A surface rich in tyrosines poses a double problem for a binder. The rings are broad and greasy and favor close nonpolar company, yet each carries a hydroxyl that needs water or a hydrogen-bond partner. This site on apolipoprotein B mRNA editing enzyme catalytic subunit 3C, from the bat family Phyllostomidae, mixes such rings with aliphatic and charged side chains, and a 63-residue helical minibinder had to accommodate them all. Every structure and outcome here was computed, and none was measured.

The target sequence: MEPWPSLHPKTYTTNFHNRLFAHGLNNTYLCFQVEKKKYNFPNPCYQGIFRNQPSYLQYIYRVEPLHAEQCFLSWFNDKYPSPHADYHVTWYMSWSPCSECAEEVVSFLGERENVSLSISASRLYKCDDQNQQEGLRLLEQAGAEVAMMSPEDFEYCWDNFVDNSGRSFTYWKGIRRNYYALVDKLKEILWG

The starting binder: MDNYKSLDDYLKSDEYKSHVFNENLKEFYRIHYYFSKSKGYNLEDFKEKHKLFLEYMKKELSQ

Modelled complex:
Amino acid sequence: MEPWPSLHPKTYTTNFHNRLFAHGLNNTYLCFQVEKKKYNFPNPCYQGIFRNQPSYLQYIYRVEPLHAEQCFLSWFNDKYPSPHADYHVTWYMSWSPCSECAEEVVSFLGERENVSLSISASRLYKCDDQNQQEGLRLLEQAGAEVAMMSPEDFEYCWDNFVDNSGRSFTYWKGIRRNYYALVDKLKEILWG
Amino acid sequence: MDNYKSLDDYLKSDEYKSHVFNENLKEFYRIHYYFSKSKGYNLEDFKEKHKLFLEYMKKELSQ
């Protein structure tokens, strides 16, 4: 399973919009960057995009579709099997990890001490659910950085992951106010 | 796809390939192809699965 090199602009803006009530957005997009930590020079950066596998796998083929996080973990373990280098992984996600994926990521980080992870999410998945909140706390306790995407992060992703034809990122209405609201909610979840 | 003798012939055809038009969506066609072959579907079984797949893709494109 190979990551996508870029997103279509409409796919990006539809799925990464940080509106507080995002009903009907059932797909999670994960833009990632992998950097080696040992270099004193600009590090080589490998990047790509995963989406959750399509639901037709379940109802046509009776196969459980992998979540975007699971796709990344499988790919990363296959591509970087050796513990000889230290890596920093950055995730920009349209939804924060669910509790099940959070547990898988925690296990991964415990097994791969050579990997550090930063997660920046556009929106919080089921943020009032106690299990989902605990998943986020477990990620932070495992050493992952957990944050909300800022307007600057959305612009960065537009510039670096979107096939934008040279067009500049247009900030959507409410982008910063929604960011502040989501940051406040995340702080409540992580630090009470 | 009634004009094809086998699933392999259909999957290599220009008719099938004409549905591949978006780099982000090419992977969904590859997954569909892979699983239909691995399950050993004949052409008749594939027709039904392919119809359901195309309905899924239509919904994905409308978003």

In the starting model, the binder's second and third helices lay against a target patch formed by P54, Y56, L57, I60, Y61 and V63, with further contacts to the target's W4 and R51. Each mutant was made from the best design so far and compared with it.

## Mutant 1: F53I

With F53I, the binder was predicted to bind less well than the starting design. F53, on the third helix, had rested against the target's Y56, and the isoleucine version could not be placed reliably on the target. A branched aliphatic side chain probably could not replace the reach and flat face of the ring, and F53 stayed.

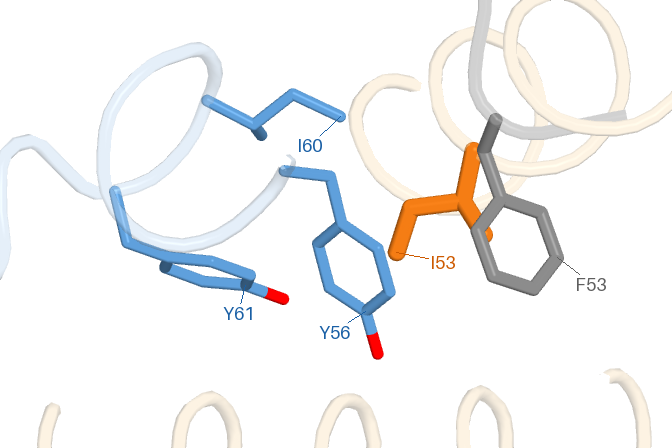
F53I near the target's Y56, I60 and Y61, with the old side chain gray, the new one orange and target residues blue. The close-ups each come from a single predicted structure, whose polar contacts are dashed; the description keeps to bonds found in a majority of the models.

## Mutant 2: K49D

The K49D mutant showed far better predicted binding. Lysine at this third-helix position had leaned on the target's I60. Aspartate kept that contact and also met the target's Y61, forming a hydrogen bond, a natural role for a carboxylate beside a tyrosine.

The whole pose shifted too. The binder's N24 and F28 left the target's W4, and N24 lost its bond to the target's S6 backbone, while L7 on the first helix settled against the target's T14, H17 and R19. The gain may owe as much to this rearrangement as to the new bond. D49 was carried forward.

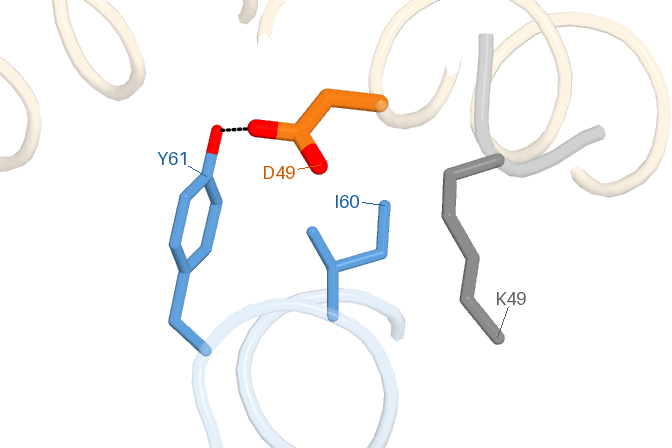
K49D beside the target's I60 and Y61.

## Mutant 3: H19F

With H19F in place, the binder fell far below the best design so far in predicted binding. H19, on the second helix, had sat against the target's H8 and K10 and hydrogen-bonded to its T11. The mutant gave no dependable binding pose. Phenylalanine has no ring nitrogens to make that bond, a plausible reason for the loss, and H19 was retained.

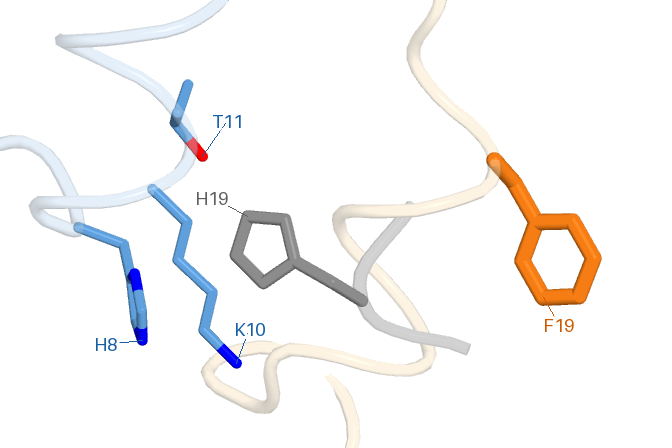
H19F overlaid on the earlier design's pose, with the target's H8, K10 and T11.

## Mutant 4: K26R

Predicted affinity improved after K26R. The second-helix lysine had only grazed the target's W4, and arginine made no lasting contact, so its own interactions do not explain the gain. Nearby, the binder's E23 picked up contacts with the target's W4 and Y29, including a hydrogen bond to Y29, while the binder's L11 and R30 lost contacts with the target's T14 and W4, respectively. The effect may have been indirect. R26 joined the best design so far.

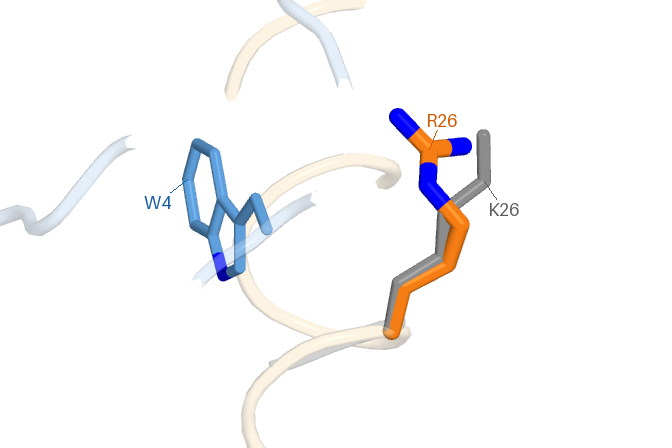
K26R and the target's W4.

## Mutant 5: E60K

The E60K mutation proved inconsequential for predicted binding. This third-helix glutamate had formed a salt bridge with the target's R51 in the starting model, but by now it had no steady partner. Lysine merely brushed the target's N27. The position was probably too peripheral for a charge reversal to matter, and E60 remained.

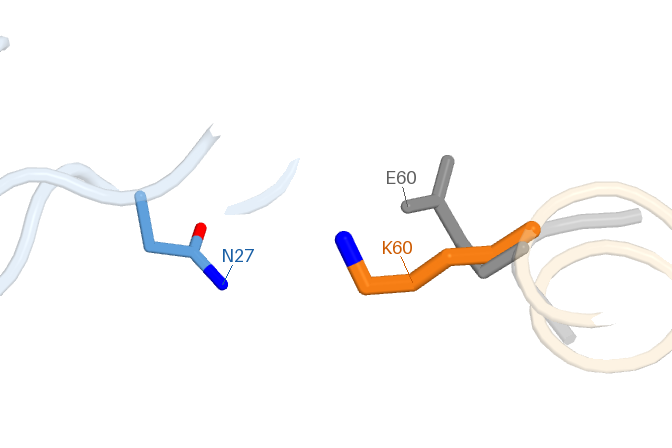
E60K and the target's N27.

## Mutant 6: H19F

Introduced into the design that now carried R26, H19F greatly loosened predicted binding. Histidine had hydrogen-bonded to the target's T11, including its backbone. Phenylalanine lay against the target's K10 and T11, but lost those bonds and the contact with its H8. Nonpolar contact seemed a poor substitute for the polar link, and the mutation was dropped.

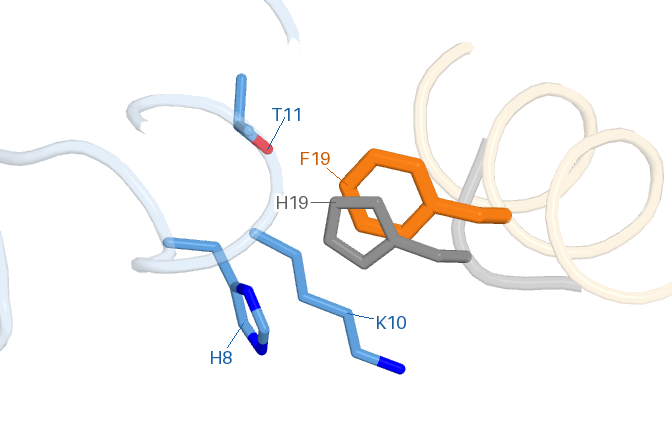
H19F among the target's H8, K10 and T11.

## Mutant 7: L7Y

A binder carrying L7Y was predicted to roughly match the best design so far. Leucine on the first helix had touched the target's T14, H17 and R19, and tyrosine kept H17 and R19 but let go of T14. This spot apparently had room for a ring without rewarding it, so L7 stayed.

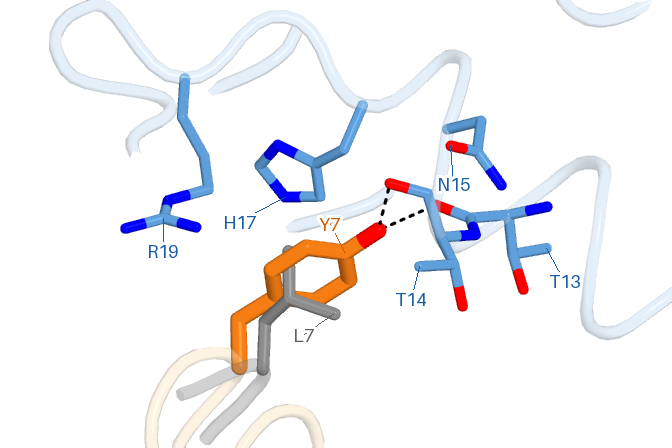
L7Y with the target's T13, T14, N15, H17 and R19.

## Mutant 8: L11I and H19F

The mutant combining L11I and H19F showed much poorer predicted binding. L11, on the first helix, had rested on the target's L25, while H19 had held the target's T11. With both replaced, no convincing complex emerged. H19F had been damaging enough alone to account for this, so little could be learned about isoleucine at position 11. Neither mutation was kept.

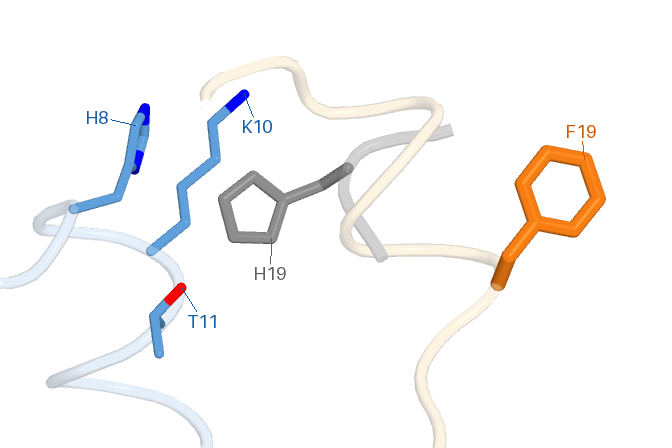
H19F from the double mutant, overlaid on the earlier design's pose beside the target's H8, K10 and T11.

## Mutant 9: H32W

With H32W in place, the binder was expected to bind far more weakly. H32, on the second helix, had hydrogen-bonded to the target's Y61, and the tryptophan mutant found no reliable pose. Tryptophan can donate a hydrogen bond, but its larger ring puts the nitrogen elsewhere and may have crowded the tyrosine. H32 was retained.

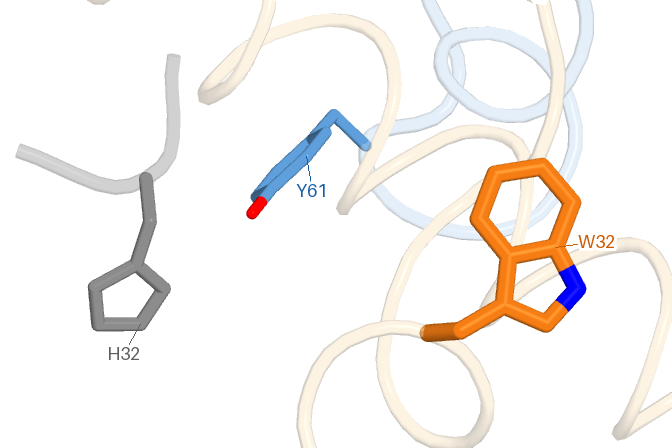
H32W overlaid on the earlier design's pose, next to the target's Y61.

## Mutant 10: I31F

Computed affinity fell steeply after I31F. This second-helix isoleucine had nestled among the target's P54, Y56, L57 and Y61, at the heart of the hydrophobic patch. With phenylalanine, the binder's placement became uncertain. Both side chains are nonpolar, so shape was the likely problem, with a long, rigid ring failing to fit where a compact branch had. I31 stayed.

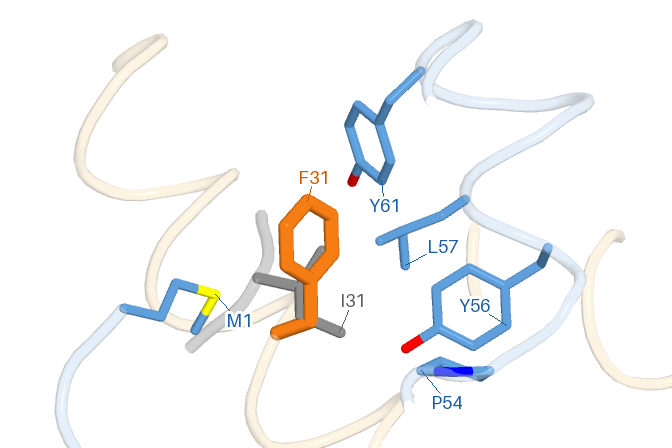
I31F overlaid on the earlier design's pose, among the target's M1, P54, Y56, L57 and Y61.

## Mutant 11: Y34L

The Y34L mutation was predicted to be strongly detrimental. Tyrosine on the second helix had touched the target's M1, and so did leucine. Elsewhere, the binder's E27 lost contact with the target's W4, and its F28 gained a backbone hydrogen bond to the target's Y56. These small changes do not readily explain so large a drop, though a broad ring may cover methionine better. Y34 was kept.

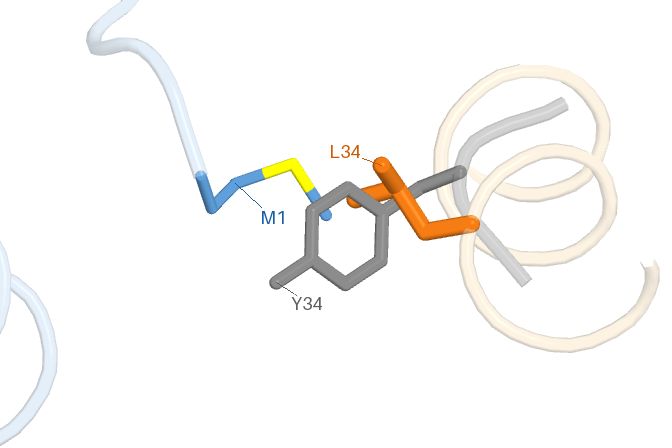
Y34L against the target's M1.

## Mutant 12: H19F and D49K

Built in together, H19F and D49K sharply weakened predicted binding. The pair replaced the histidine bonded to the target's T11 and the aspartate bonded to its Y61, and no trustworthy pose resulted. Given the cost of H19F alone, the effect of restoring lysine could not be separated out. Both mutations were discarded.

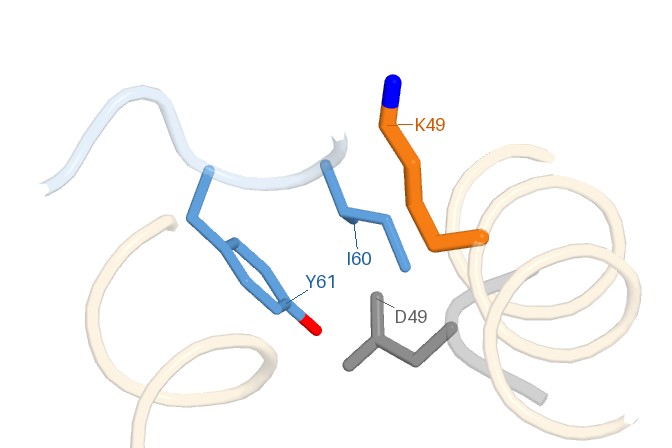
D49K from the double mutant, with the target's I60 and Y61.

## Mutant 13: Y10E and D49K

With Y10E and D49K, the binder was predicted to outperform the best design so far. Y10, on the first helix, had only skimmed the target's K10 and T14, whereas glutamate sat against T14. Its negative charge may also have suited the nearby target lysine. At position 49, the returning lysine gave up the hydrogen bond to the target's Y61 but bonded to the backbone of I60, while lying against both residues.

Other binder residues joined in: L11 touched the target's T14, Y16 hydrogen-bonded to it, and E15 met the target's K10. The binder's E23 and Y56 lost nonpolar contacts with the target's Y29 and P54, respectively. Neither mutation was tested alone in this background, so the credit belongs to the pair, and both were carried forward.

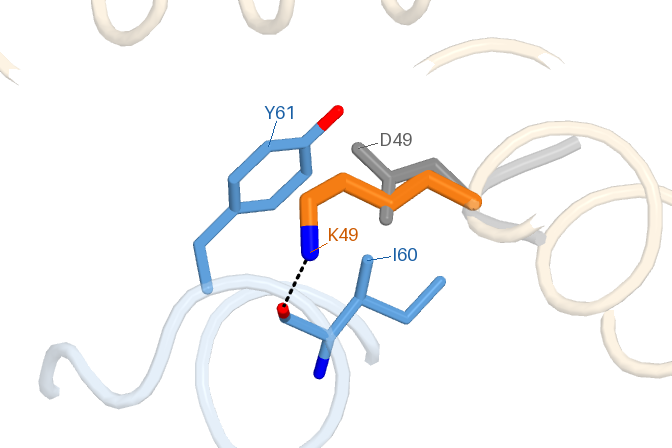
D49K, made together with Y10E, beside the target's I60 and Y61.

## Mutant 14: H19K

The H19K mutant showed far poorer predicted binding. Lysine preserved the hydrogen bond to the target's T11 and the contact with its K10, but lost its H8. The first helix's contacts also changed: L7 traded the target's T14 and H17 for A22 and L25, and D8 lost a salt bridge to the target's R19. A hydrogen bond alone appeared insufficient, and a positive charge beside the target's K10 may have been unwelcome. H19 stayed.

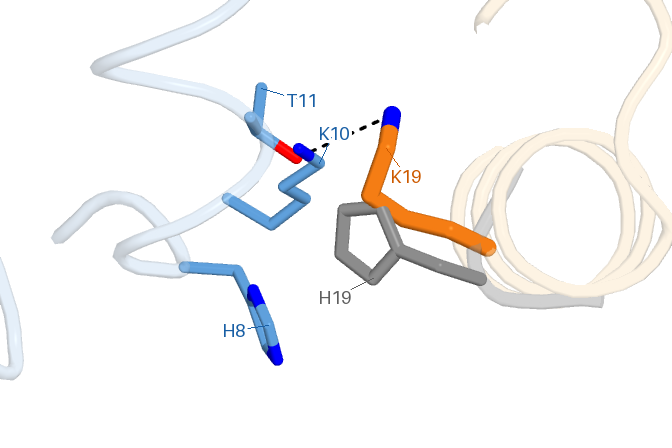
H19K with the target's H8, K10 and T11.

## Mutant 15: Y56F

With Y56F in place, the binder about equaled the best design so far in predicted binding. The binder's Y56, on the third helix, had rested against the target's own Y56. Phenylalanine held that contact and added one with the target's Y59. The hydroxyl seemed dispensable in this pose, but removing it brought no clear gain, and tyrosine remained.

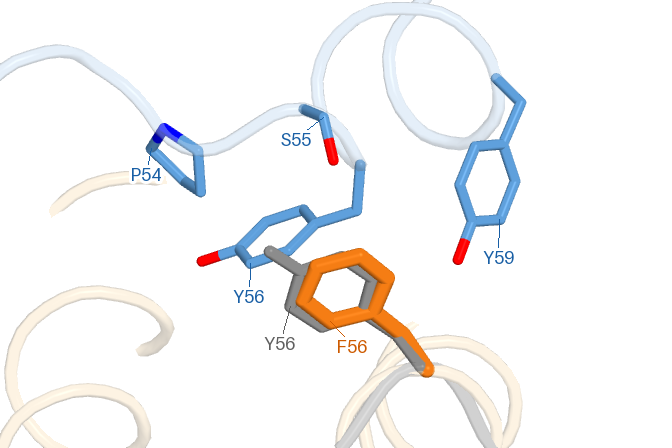
The binder's Y56F near the target's P54, S55, Y56 and Y59.

## Mutant 16: H19F

Predicted affinity was greatly reduced after H19F in the design carrying E10 and K49. Phenylalanine touched the target's H8, K10 and T11, but the hydrogen bond to T11 was gone. The binder's E15 also lost its salt bridge to the target's K10, and Y16 its hydrogen bond to the target's T14. Filling the space seemed insufficient to sustain this polar network, and the mutation was not adopted.

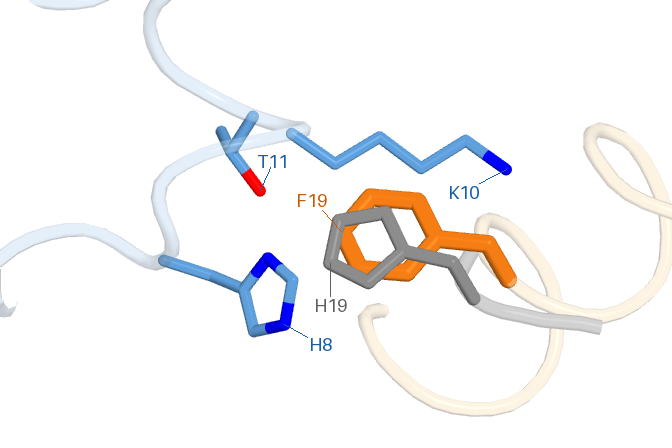
H19F next to the target's H8, K10 and T11.

## What this target wants

The best design overall was mutant 13, with a confidently modelled interface and far better predicted binding than the start. Since position 49 had returned to lysine, it differed from the starting binder only by Y10E and K26R.

Its sequence: MDNYKSLDDELKSDEYKSHVFNENLREFYRIHYYFSKSKGYNLEDFKEKHKLFLEYMKKELSQ

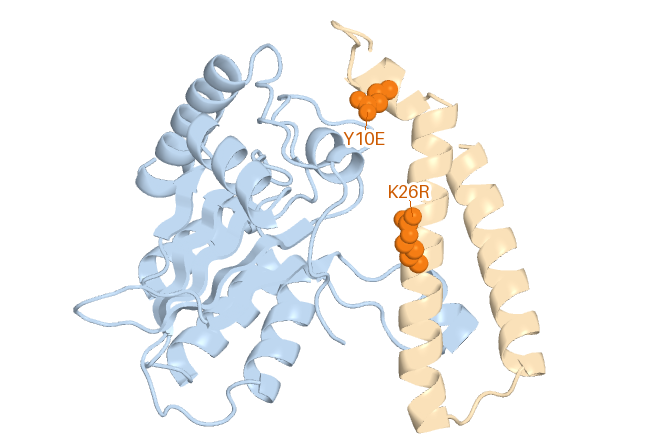
The final complex, with the target pale blue, the binder pale orange and the side chains that differ from the start as orange spheres.

The predictions favored a closely fitted cover for the target's P54, Y56, L57, I60 and Y61. On the binder, that meant compact, branched I31, aromatic F53 and a small hydrogen-bonding ring at H32, with F28, F35, Y41 and L52 adding contacts that went untested. Tyrosine was strongly preferred to leucine at position 34, beside the target's M1. Position 49 made a hydrogen bond as either aspartate or lysine, and the favored choice appeared to depend on the rest of the design.

They also favored a polar grip around the target's K10, T11 and T14, centered on the binder's H19 and flanked by E10, E15 and Y16. Histidine probably suited because it combined a compact ring with hydrogen bonding, while phenylalanine and lysine each offered only one of those features. Arginine was preferred at position 26, for reasons that remained unclear, and positions 7, 56 and 60 tolerated the substitutions tried. Above all, the predictions argued against replacing H19, putting bulkier rings at 31 or 32, or trading the rings at 34 and 53 for aliphatic side chains.